# Fitting a minibinder to a bacterial nitroreductase

This site on a bacterial nitroreductase mixes oily side chains, charged groups and exposed backbone. The chemical problem is to cover its nonpolar surface while giving polar groups partners to replace the water they lose. All structures and binding effects here are computed, and none has been measured.

Target sequence: MDVREALYTTRTMRRVKPDPIPLSVQERIMDAAVRAPNGGNLQKWRFVLVDSPEVKAVLGPLYRDAVARGLQGYYGDAAAIATSTPETEEGVLARRMVRSANWLADNFEQVPLFLFALIPATKSVGSVFPAVWSAMLAARAEGVGSALTTMLGVGHGLETLAALGVPFEENWINACCVSFGYPTGRWAVARREPPQSVTYRNRWLAPSGFLGAGPLWPDGAASASEPDPASEPDPTSAS

Starting binder, 70 residues: SEKERFIELLRRASEGEKEEIGKELVAYLKTLTISQRFDVKLDAIAKTRGSFPSPLAHRKFFYNVVKELV

Modelled complex:
């Protein structure tokens, strides 16, 4: 797979089939993940793969509570937009996001694989995310959908570590959780504002000089990209 | 309330007493929903932060409590 195809089409895919992911596919995903840059090449990260129904049965109710609280607070703007302006473009997208988050919460135990990324409390939590993103890109190349969430860490962090058997004495933090599965939706170029709307040059608000209407891949992409209802902002970036 | 009772017990307890208080707290939390446990836990953590010899000891106490619930 060309790197631009992976970068442009790796979207949040919460809706997945329960079919097991072969061990060889999981190995390729994780081999890619550990190639990511890390501070001093010290590899202070640890990863826990979860496919056990018993462990998922513990985590599922915790995740549902976390999502319910997020829809009341952190995602409250999206929930309000979904209710107050349901027929607008913003309202349609907000409803899709809420439904997608609720689908994963309601079907957590049916997801075939989760990845938990752990980092020592003495390190920046952000230091593990390059590895996690590389895992998600590698999954895309295998036809495996993924969604990154930090919701379990927001209020159920200790319960999550305990459920995974993480020793307390080593002072680990759960940085994030990624769901993996074969998607029920379609791959498509992620819909985004063009880079000039969020990129400045030399100083805050100074124009970048970018003028493209986007997306710039595939070449000549004036063709309409159809929105994927399952593709939504990552709710964990909002926590 | 039971939450406020446990907070006050932890504020006054010696380190040797906290293990037994933790067992009683586990028993109480087992009567609650996951959402109610979240509320009790967060409030108890916030209001007992200075009641332990270190931040690590404080975190360890609550880890040992929630470990019994998962």
């Amino acid at each position: 797979m060309d790197v631009r195809e992976a970068l442009y089409t790796t979207r949040t895919m919460r809706r997945v089939k329960p079919d097991p992911i072969p061990l060889s596919v999981q190995e390729r995903i994780m081999d890619a993940a550990v190639r990511a840059p890390n501070g001093g090449n010290l590899q202070k990260w640890r990863f826990v793969l979860v496919d056990s129904p018993e462990v998922k049965a513990v985590l599922g109710p915790l995740y549902r509570d976390a999502v319910a609280r997020g829809l009341q607070g952190y995602y409250g703007d999206a929930a309000a937009i979904a209710t107050s302006t349901p027929e607008t473009e913003e309202g349609v997208l907000a409803r899709r996001m809420v439904r997608s988050a609720n689908w994963l919460a309601d079907n957590f135990e049916q997801v075939p694989l989760f990845l938990f990324a752990l980092i020592p409390a003495t390190k920046s939590v952000g230091s593990v995310f390059p590895a996690v993103w590389s895992a998600m890109l590698a999954a895309r190349a295998e036809g495996v959908g993924s969604a990154l969430t930090t919701m379990l860490g927001v209020g159920h962090g200790l319960e999550t570590l305990a459920a995974l058997g993480v020793p307390f004495e080593e002072n680990w933090i759960n940085a994030c959780c990624v769901s993996f599965g074969y998607p029920t939706g379609r791959w498509a170029v992620a819909r985004r504002e063009p880079p000039q709307s969020v990129t400045y040059r030399n100083r805050w608000l100074a124009p970048s000089g970018f003028l493209g209407a986007g997306p710039l891949w595939p070449d000549g992409a004036a063709s309409a990209s159809e929105p994927d209802p399952a593709s939504e902002p990552d709710p964990t970036s909002a926590s | 309330s039971e939450k406020e009772r446990f907070i006050e017990l932890l504020r006054r307890a010696s380190e040797g007493e906290k293990e037994e208080i933790g067992k009683e707290l586990v028993a109480y939390l087992k009567t609650l929903t996951i959402s109610q446990r979240f509320d009790v836990k967060l409030d108890a953590i916030a209001k007992t932060r200075g009641s332990f010899p270190s931040p690590l000891a404080h975190r360890k106490f609550f880890y040992n409590v929630v470990k019994e619930l998962v």

The starting binder is the first lead and meets the target mainly through helices 3 and 4. Residues belong to the binder unless assigned to the target.

## Round 1: p.Asp39Ser/p.Leu56Arg/p.Arg59Tyr/p.Phe62Met

Problem: What happens when charges are redistributed across both helices?

Solution: The calculation strongly disfavors this set. Ser39 loses aspartate's salt bridge to target Arg69. Tyr59 keeps arginine's packing but drops its hydrogen bonds to target Asn171 and the Trp172 backbone. Arg56 picks up target Asn171, and position 62 remains marginal. The lost polar pairings probably outweigh that gain.

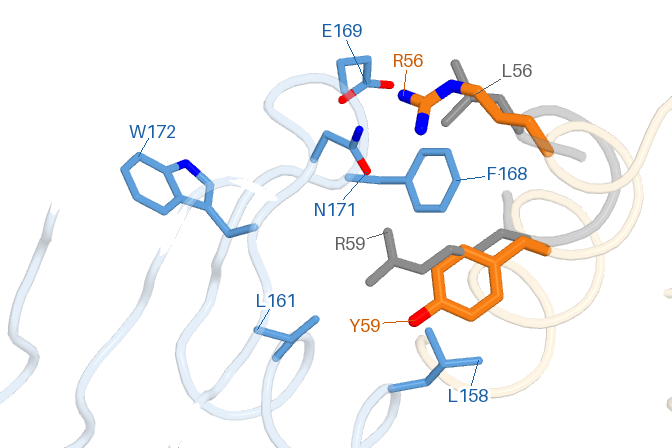
Edits p.Arg59Tyr/p.Leu56Arg near target Phe168, Asn171 and Trp172, with old side chains gray, new ones orange and target residues blue. In every panel, a dashed line is a polar contact in that particular model; only those that persist from model to model count as bonds in the text.

## Round 2: p.Phe38Lys/p.His58Leu/p.Val66Ala

Problem: How does lysine fare in place of helix 3's interface phenylalanine?

Solution: The combination is disfavored. Lys38 covers the same target residues, Arg69, Gly155 and His156, but brings its positive charge close to that arginine, a possible cost in this pose. Ala66 retains valine's contacts, position 58 makes no lasting ones, and Lys41 and Lys67 lose packing.

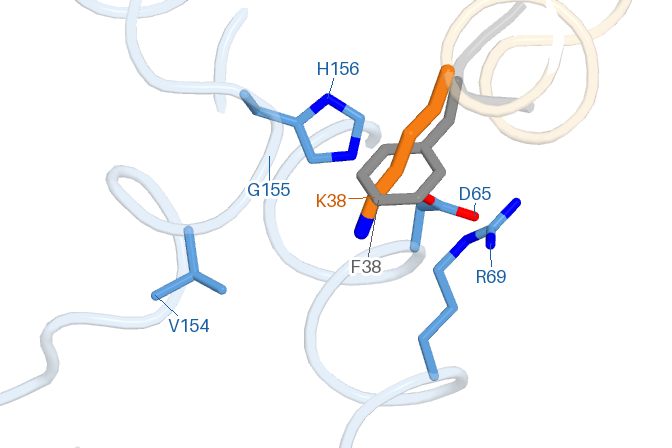
Edit p.Phe38Lys beside target Arg69, Gly155 and His156.

## Round 3: p.Ala46Lys/p.Leu56Arg/p.Val66Ala

Problem: What comes of adding positive charges while trimming position 66?

Solution: The calculation favors these edits, and they enter the current lead. Arg56, like leucine, rests against target Phe168, and adds a hydrogen bond to the target's Glu169 backbone. That may offset Arg59 releasing target Asn171. Ala66 still meets target Leu158 and Glu159, while Lys46 stays off the interface.

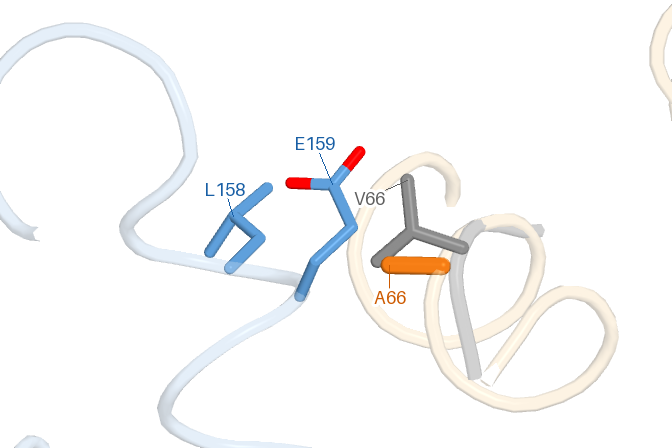
Edit p.Val66Ala beside target Leu158 and Glu159.

## Round 4: p.Phe38Lys/p.Leu42Asp/p.Ala44Val

Problem: How does Lys38 behave with different neighbors in helix 3?

Solution: This trio is favored and carried forward. Lys38 preserves phenylalanine's packing and now hydrogen-bonds to the target's Gly155 backbone, without the close approach of like charges. Neither Asp42 nor Val44 holds a target contact, though Asp42, one turn away, might balance the lysine's charge. An edit's effect evidently can depend on its company.

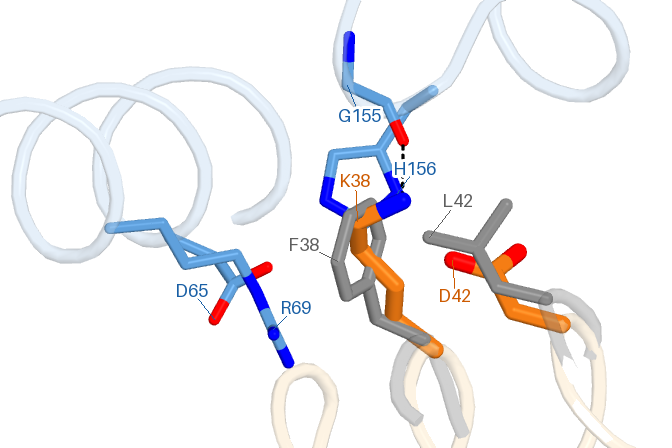
Edits p.Phe38Lys/p.Leu42Asp near target Arg69, Gly155 and His156.

## Round 5: p.Arg37Gln/p.Lys38Glu/p.Lys41Leu/p.Lys47Gly

Problem: What follows from stripping positive charge from helix 3?

Solution: The result is disfavored. Glu38 trades the backbone bond at target Gly155 for one at His156 and approaches target Glu159, which may repel it. Leu41 gives up lysine's salt bridge to that glutamate, which Gln37 only grazes. Gly47, away from the target, could loosen the helix.

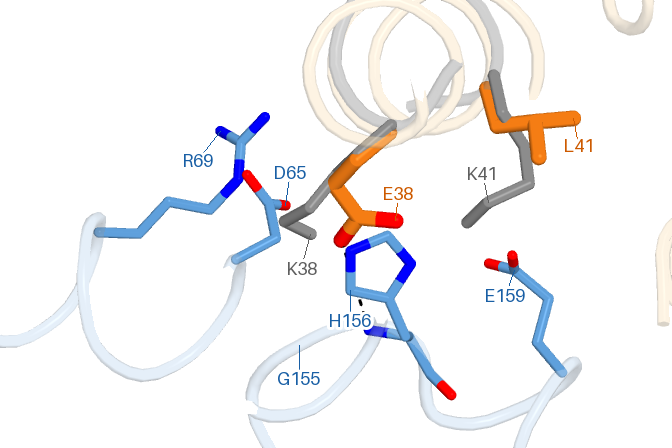
Edits p.Lys38Glu/p.Lys41Leu near target Gly155, His156 and Glu159.

## Round 6: p.Ile34Val/p.Lys41Arg/p.Tyr63Leu

Problem: How do two smaller side chains and a swap of bases compare?

Solution: They are heavily disfavored. Val34 and Arg41 keep their predecessors' partners. Leu63, in helix 4, loses tyrosine's packing on target Leu161 and Ala162 and has no hydroxyl for the target's Val166 backbone. That seems the likeliest cost, alongside lost Arg59 packing and a broken salt bridge between Lys60 and target Glu169.

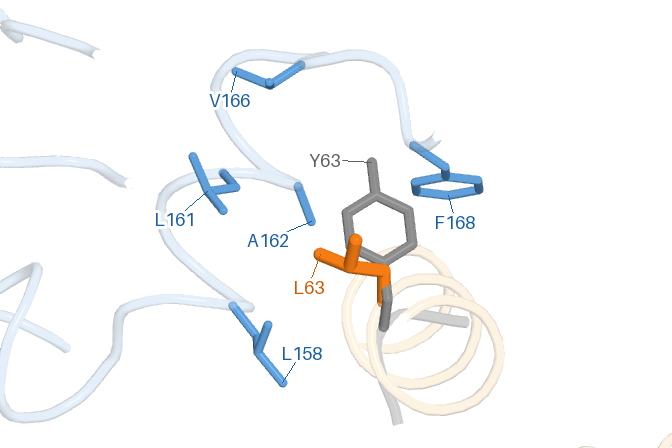
Edit p.Tyr63Leu among target Leu161, Ala162, Val166 and Phe168.

## Round 7: p.Ser35Ala/p.Arg59His/p.Ala66Ile

Problem: What if Ser35 loses its hydroxyl while helix 4 is reshaped?

Solution: The calculation strongly disfavors the variant and cannot place it reliably. In the current lead, Ser35 hydrogen-bonds to target Asp65 and Arg69, and Arg59 lies against target Leu158 and Phe168. Alanine cannot supply those side-chain bonds and histidine has less reach, but the cause remains uncertain.

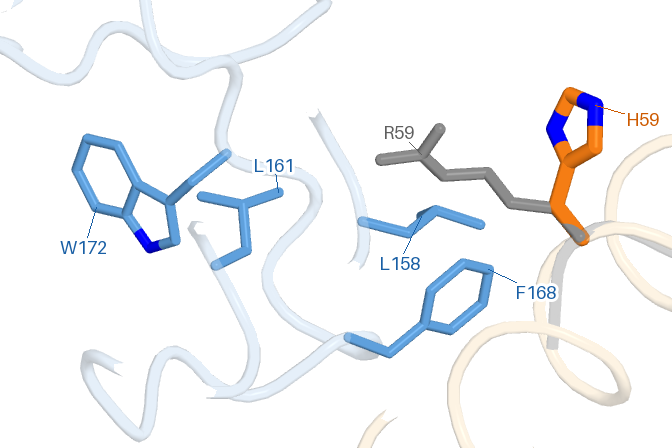
Edit p.Arg59His with target Leu158, Phe168 and Trp172.

## Round 8: p.Arg56Tyr/p.Arg59Leu/p.Lys60Asn

Problem: How does helix 4 respond to neutralizing three basic residues?

Solution: This change is strongly disfavored, and no dependable binding arrangement emerges. The original residues all lie against target Phe168, with Arg56 and Lys60 also engaging target Glu169. Their long stems and charged tips plausibly suit a ring beside an acid.

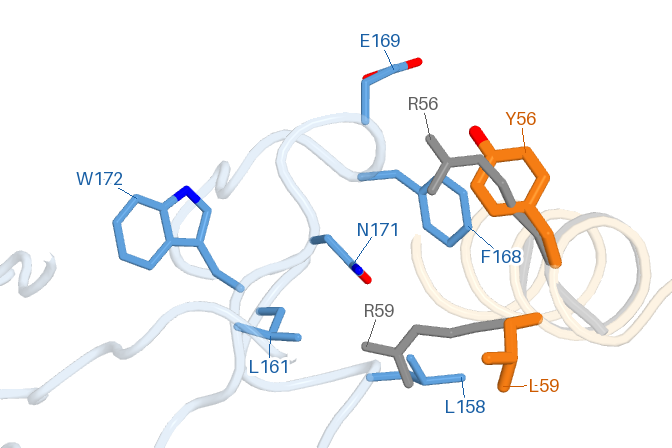
Edits p.Arg56Tyr/p.Arg59Leu laid onto the current lead's pose, near target Phe168 and Glu169.

## Round 9: p.Asp39Ala/p.Arg59His/p.Lys60Glu/p.Lys67Ile

Problem: What happens when position 60 reverses charge and three other charges go?

Solution: The design is disfavored by a wide margin. Ala39 and Glu60 forfeit salt bridges to target Arg69 and Glu169, respectively, probably a substantial cost. His59 hydrogen-bonds to target Asn171 but leaves target Leu158. Position 67 remains peripheral.

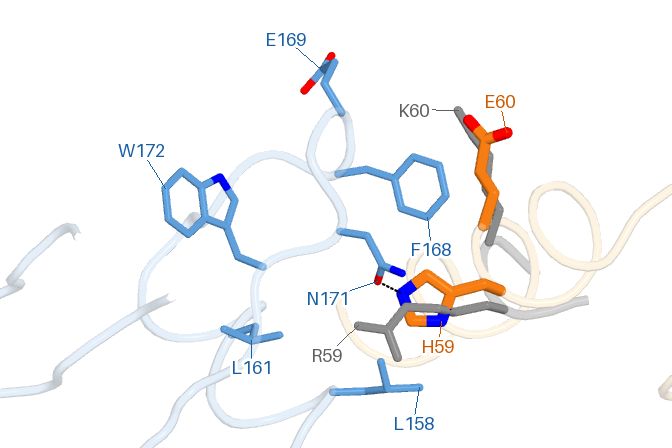
Edits p.Arg59His/p.Lys60Glu near target Phe168, Glu169 and Asn171.

## Round 10: p.Ser35Thr/p.Lys38Arg/p.Arg56Phe/p.Val70Thr

Problem: How do three look-alike replacements fare alongside an aromatic at 56?

Solution: The calculation weighs heavily against them. Thr35 keeps target Asp65 but loses Arg69. Arg38 forms a salt bridge with that aspartate, yet nears the arginine's like charge, while Asp42 takes over Asp39's bridge. Phe56 lacks the backbone bond to target Glu169, and terminal Thr70 leaves target Ala162 and Ala163. The damage may be cumulative.

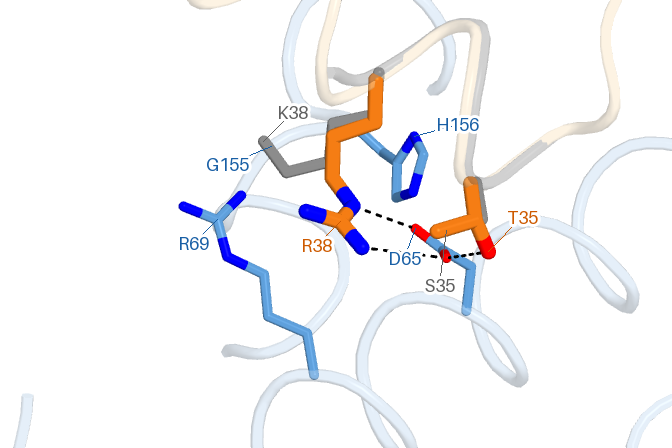
Edits p.Lys38Arg/p.Ser35Thr beside target Asp65 and Arg69.

## Round 11: p.Ser35Ala/p.Lys38Arg/p.Arg56Gly/p.Tyr63Met

Problem: What results when Arg38 accompanies smaller residues at 35, 56 and 63?

Solution: This set is sharply disfavored. Ala35 loses serine's hydrogen bonds, Gly56 disengages, and Met63 gives up target Leu158 and the Val166 backbone bond. Arg38 again pairs with target Asp65 close to Arg69, apparently too little compensation.

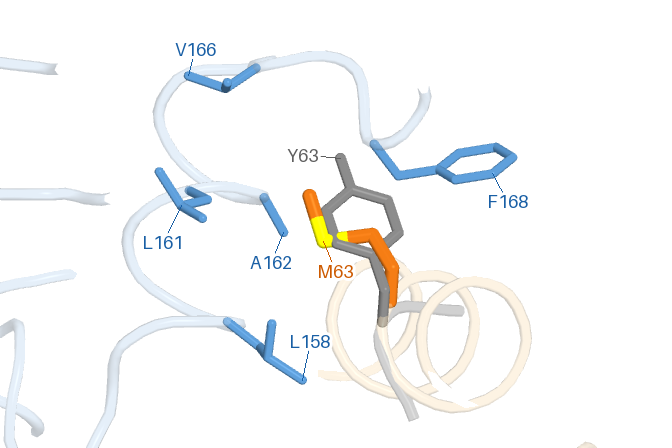
Edit p.Tyr63Met among target Leu158, Val166 and Phe168.

## Round 12: p.Gly22Phe/p.Lys41Leu/p.Ile45Ser/p.His58Leu

Problem: What is the effect of replacing Lys41 and three residues outside the interface?

Solution: The edits are favored by the calculation and join the current lead. Leu41 surrenders the salt bridge to target Glu159, and none of the new residues touches the target steadily. The contacts do not explain the gain, though replacing glycine could stabilize helix 2.

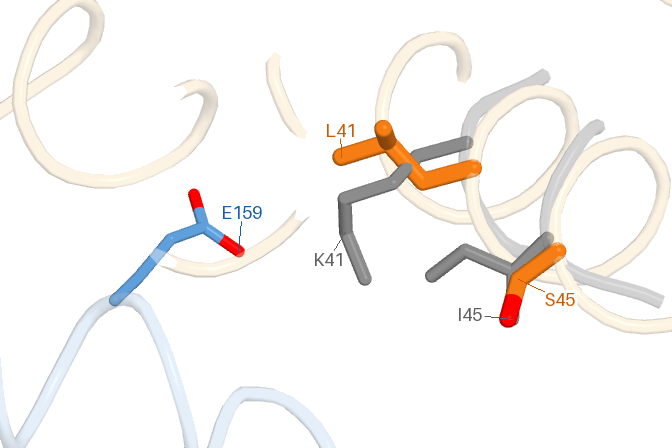
Edits p.Lys41Leu/p.Ile45Ser with target Glu159.

## Round 13: p.Ser35Arg/p.Lys38Tyr/p.Arg59Val/p.Lys67Ile

Problem: How does arginine at 35 fare with uncharged residues at 38, 59 and 67?

Solution: The calculation disfavors this mix. Arg35 loses serine's side-chain bonds and puts positive charge beside target Arg69. Tyr38 and Val59 drop backbone bonds to target Gly155 and Trp172, respectively, and Val59 also leaves target Leu158. Arg56 gains a bond to target Asn171, seemingly not enough.

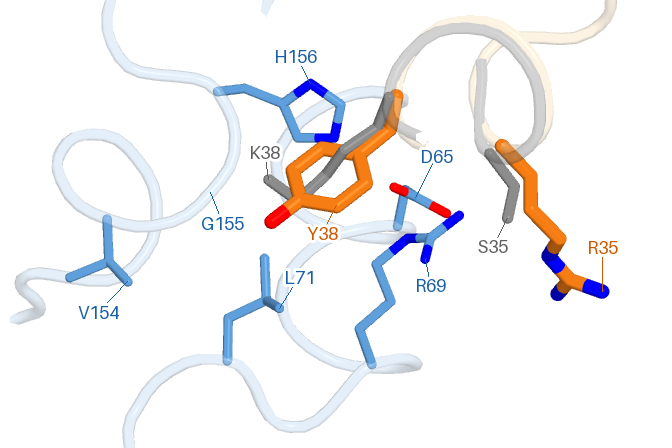
Edits p.Lys38Tyr/p.Ser35Arg near target Asp65, Arg69 and Gly155.

## Round 14: p.Ser35Tyr/p.Asp39Tyr/p.Tyr63Trp

Problem: What do larger aromatic side chains bring to the interface?

Solution: Together they are strongly disfavored. Tyr35 packs against target Arg69, but serine's side-chain bonds and Asp39's salt bridge disappear. Trp63 reaches target Pro167 while losing target Ala162 and the Val166 backbone bond. Bulk appears a poor substitute for these polar pairings.

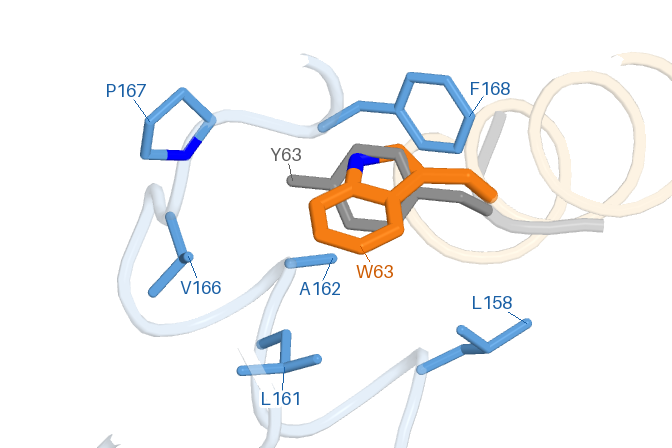
Edit p.Tyr63Trp near target Val166, Pro167 and Phe168.

## Round 15: p.Ile34Lys/p.Ser35Met/p.Lys38Ser

Problem: What if polar and nonpolar groups are reshuffled early in helix 3?

Solution: The variant is heavily disfavored, with no trustworthy placement. Lys34 would bring charge where isoleucine covers target Pro61 and Leu62, Met35 lacks a hydroxyl, and Ser38 may not reach target Gly155. Any of these could contribute.

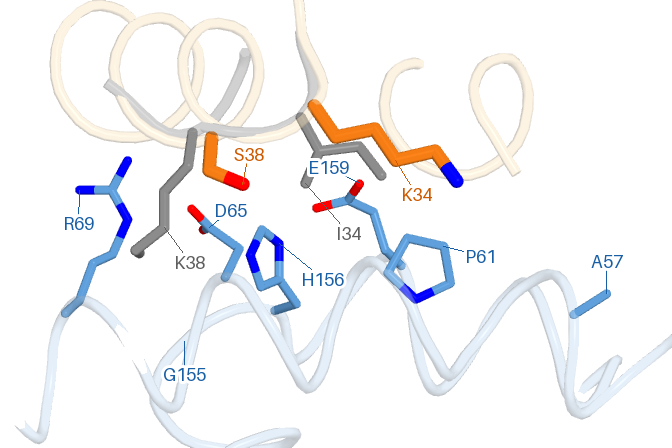
Edits p.Lys38Ser/p.Ile34Lys laid onto the current lead's pose, near target Pro61, Asp65 and Gly155.

## Round 16: p.Ser35Arg/p.Lys60Phe/p.Val70Met

Problem: How do bulkier residues fare at widely separated interface positions?

Solution: The calculation strongly disfavors them. Arg35 again replaces serine's side-chain bonds with likely repulsion from target Arg69. Phe60 meets target Phe168 as lysine does, while Met70 loses valine's contact with target Glu159.

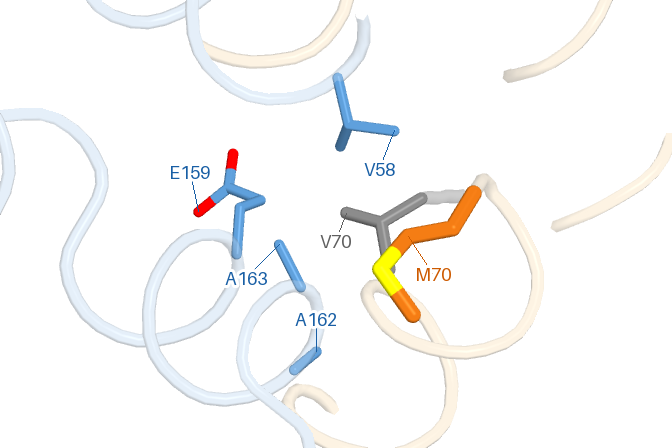
Edit p.Val70Met among target Val58, Glu159, Ala162 and Ala163.

## The resulting design

The best design combines rounds 3, 4 and 12. It is strongly favored over the start, with a confidently predicted interface.

Final sequence: SEKERFIELLRRASEGEKEEIFKELVAYLKTLTISQRKDVLDDVSKKTRGSFPSPRALRKFFYNVAKELV

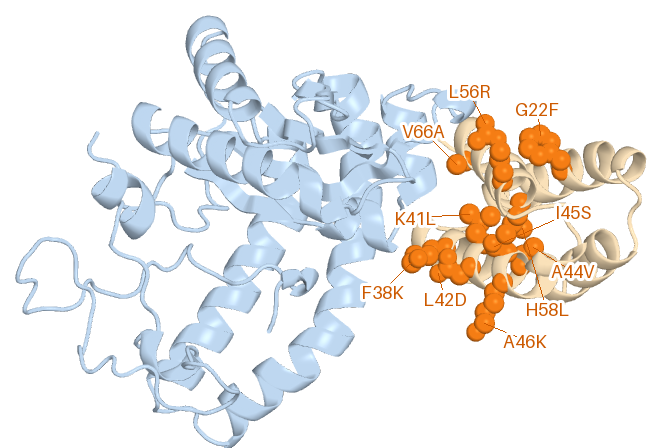
The final complex, with the target pale blue, the binder pale orange and side chains that differ from the start as orange spheres.

## What this target wants

Because edits always come in groups, individual preferences are inferences. In helix 3, the predictions favor nonpolar Ile34 against target Pro61 and Leu62, small polar Ser35 between target Asp65 and Arg69, and acidic Asp39 opposite that arginine. Lys38 is favored in a setting where it bonds to the target's Gly155 backbone.

In helix 4, they favor long, basic Arg56, Arg59 and Lys60 around target Phe168, with the arginines reaching target backbone. Tyr63 supplies both a ring for the nonpolar patch and a hydroxyl for target Val166. Small Ala66 suffices, and Val70 covers target Val58, Ala162 and Ala163.

The predictions argue against replacing Ser35, Asp39, Arg59 or Tyr63, and against crowding target Arg69 or Glu159 with like charge. The salt bridge from position 41 appears dispensable.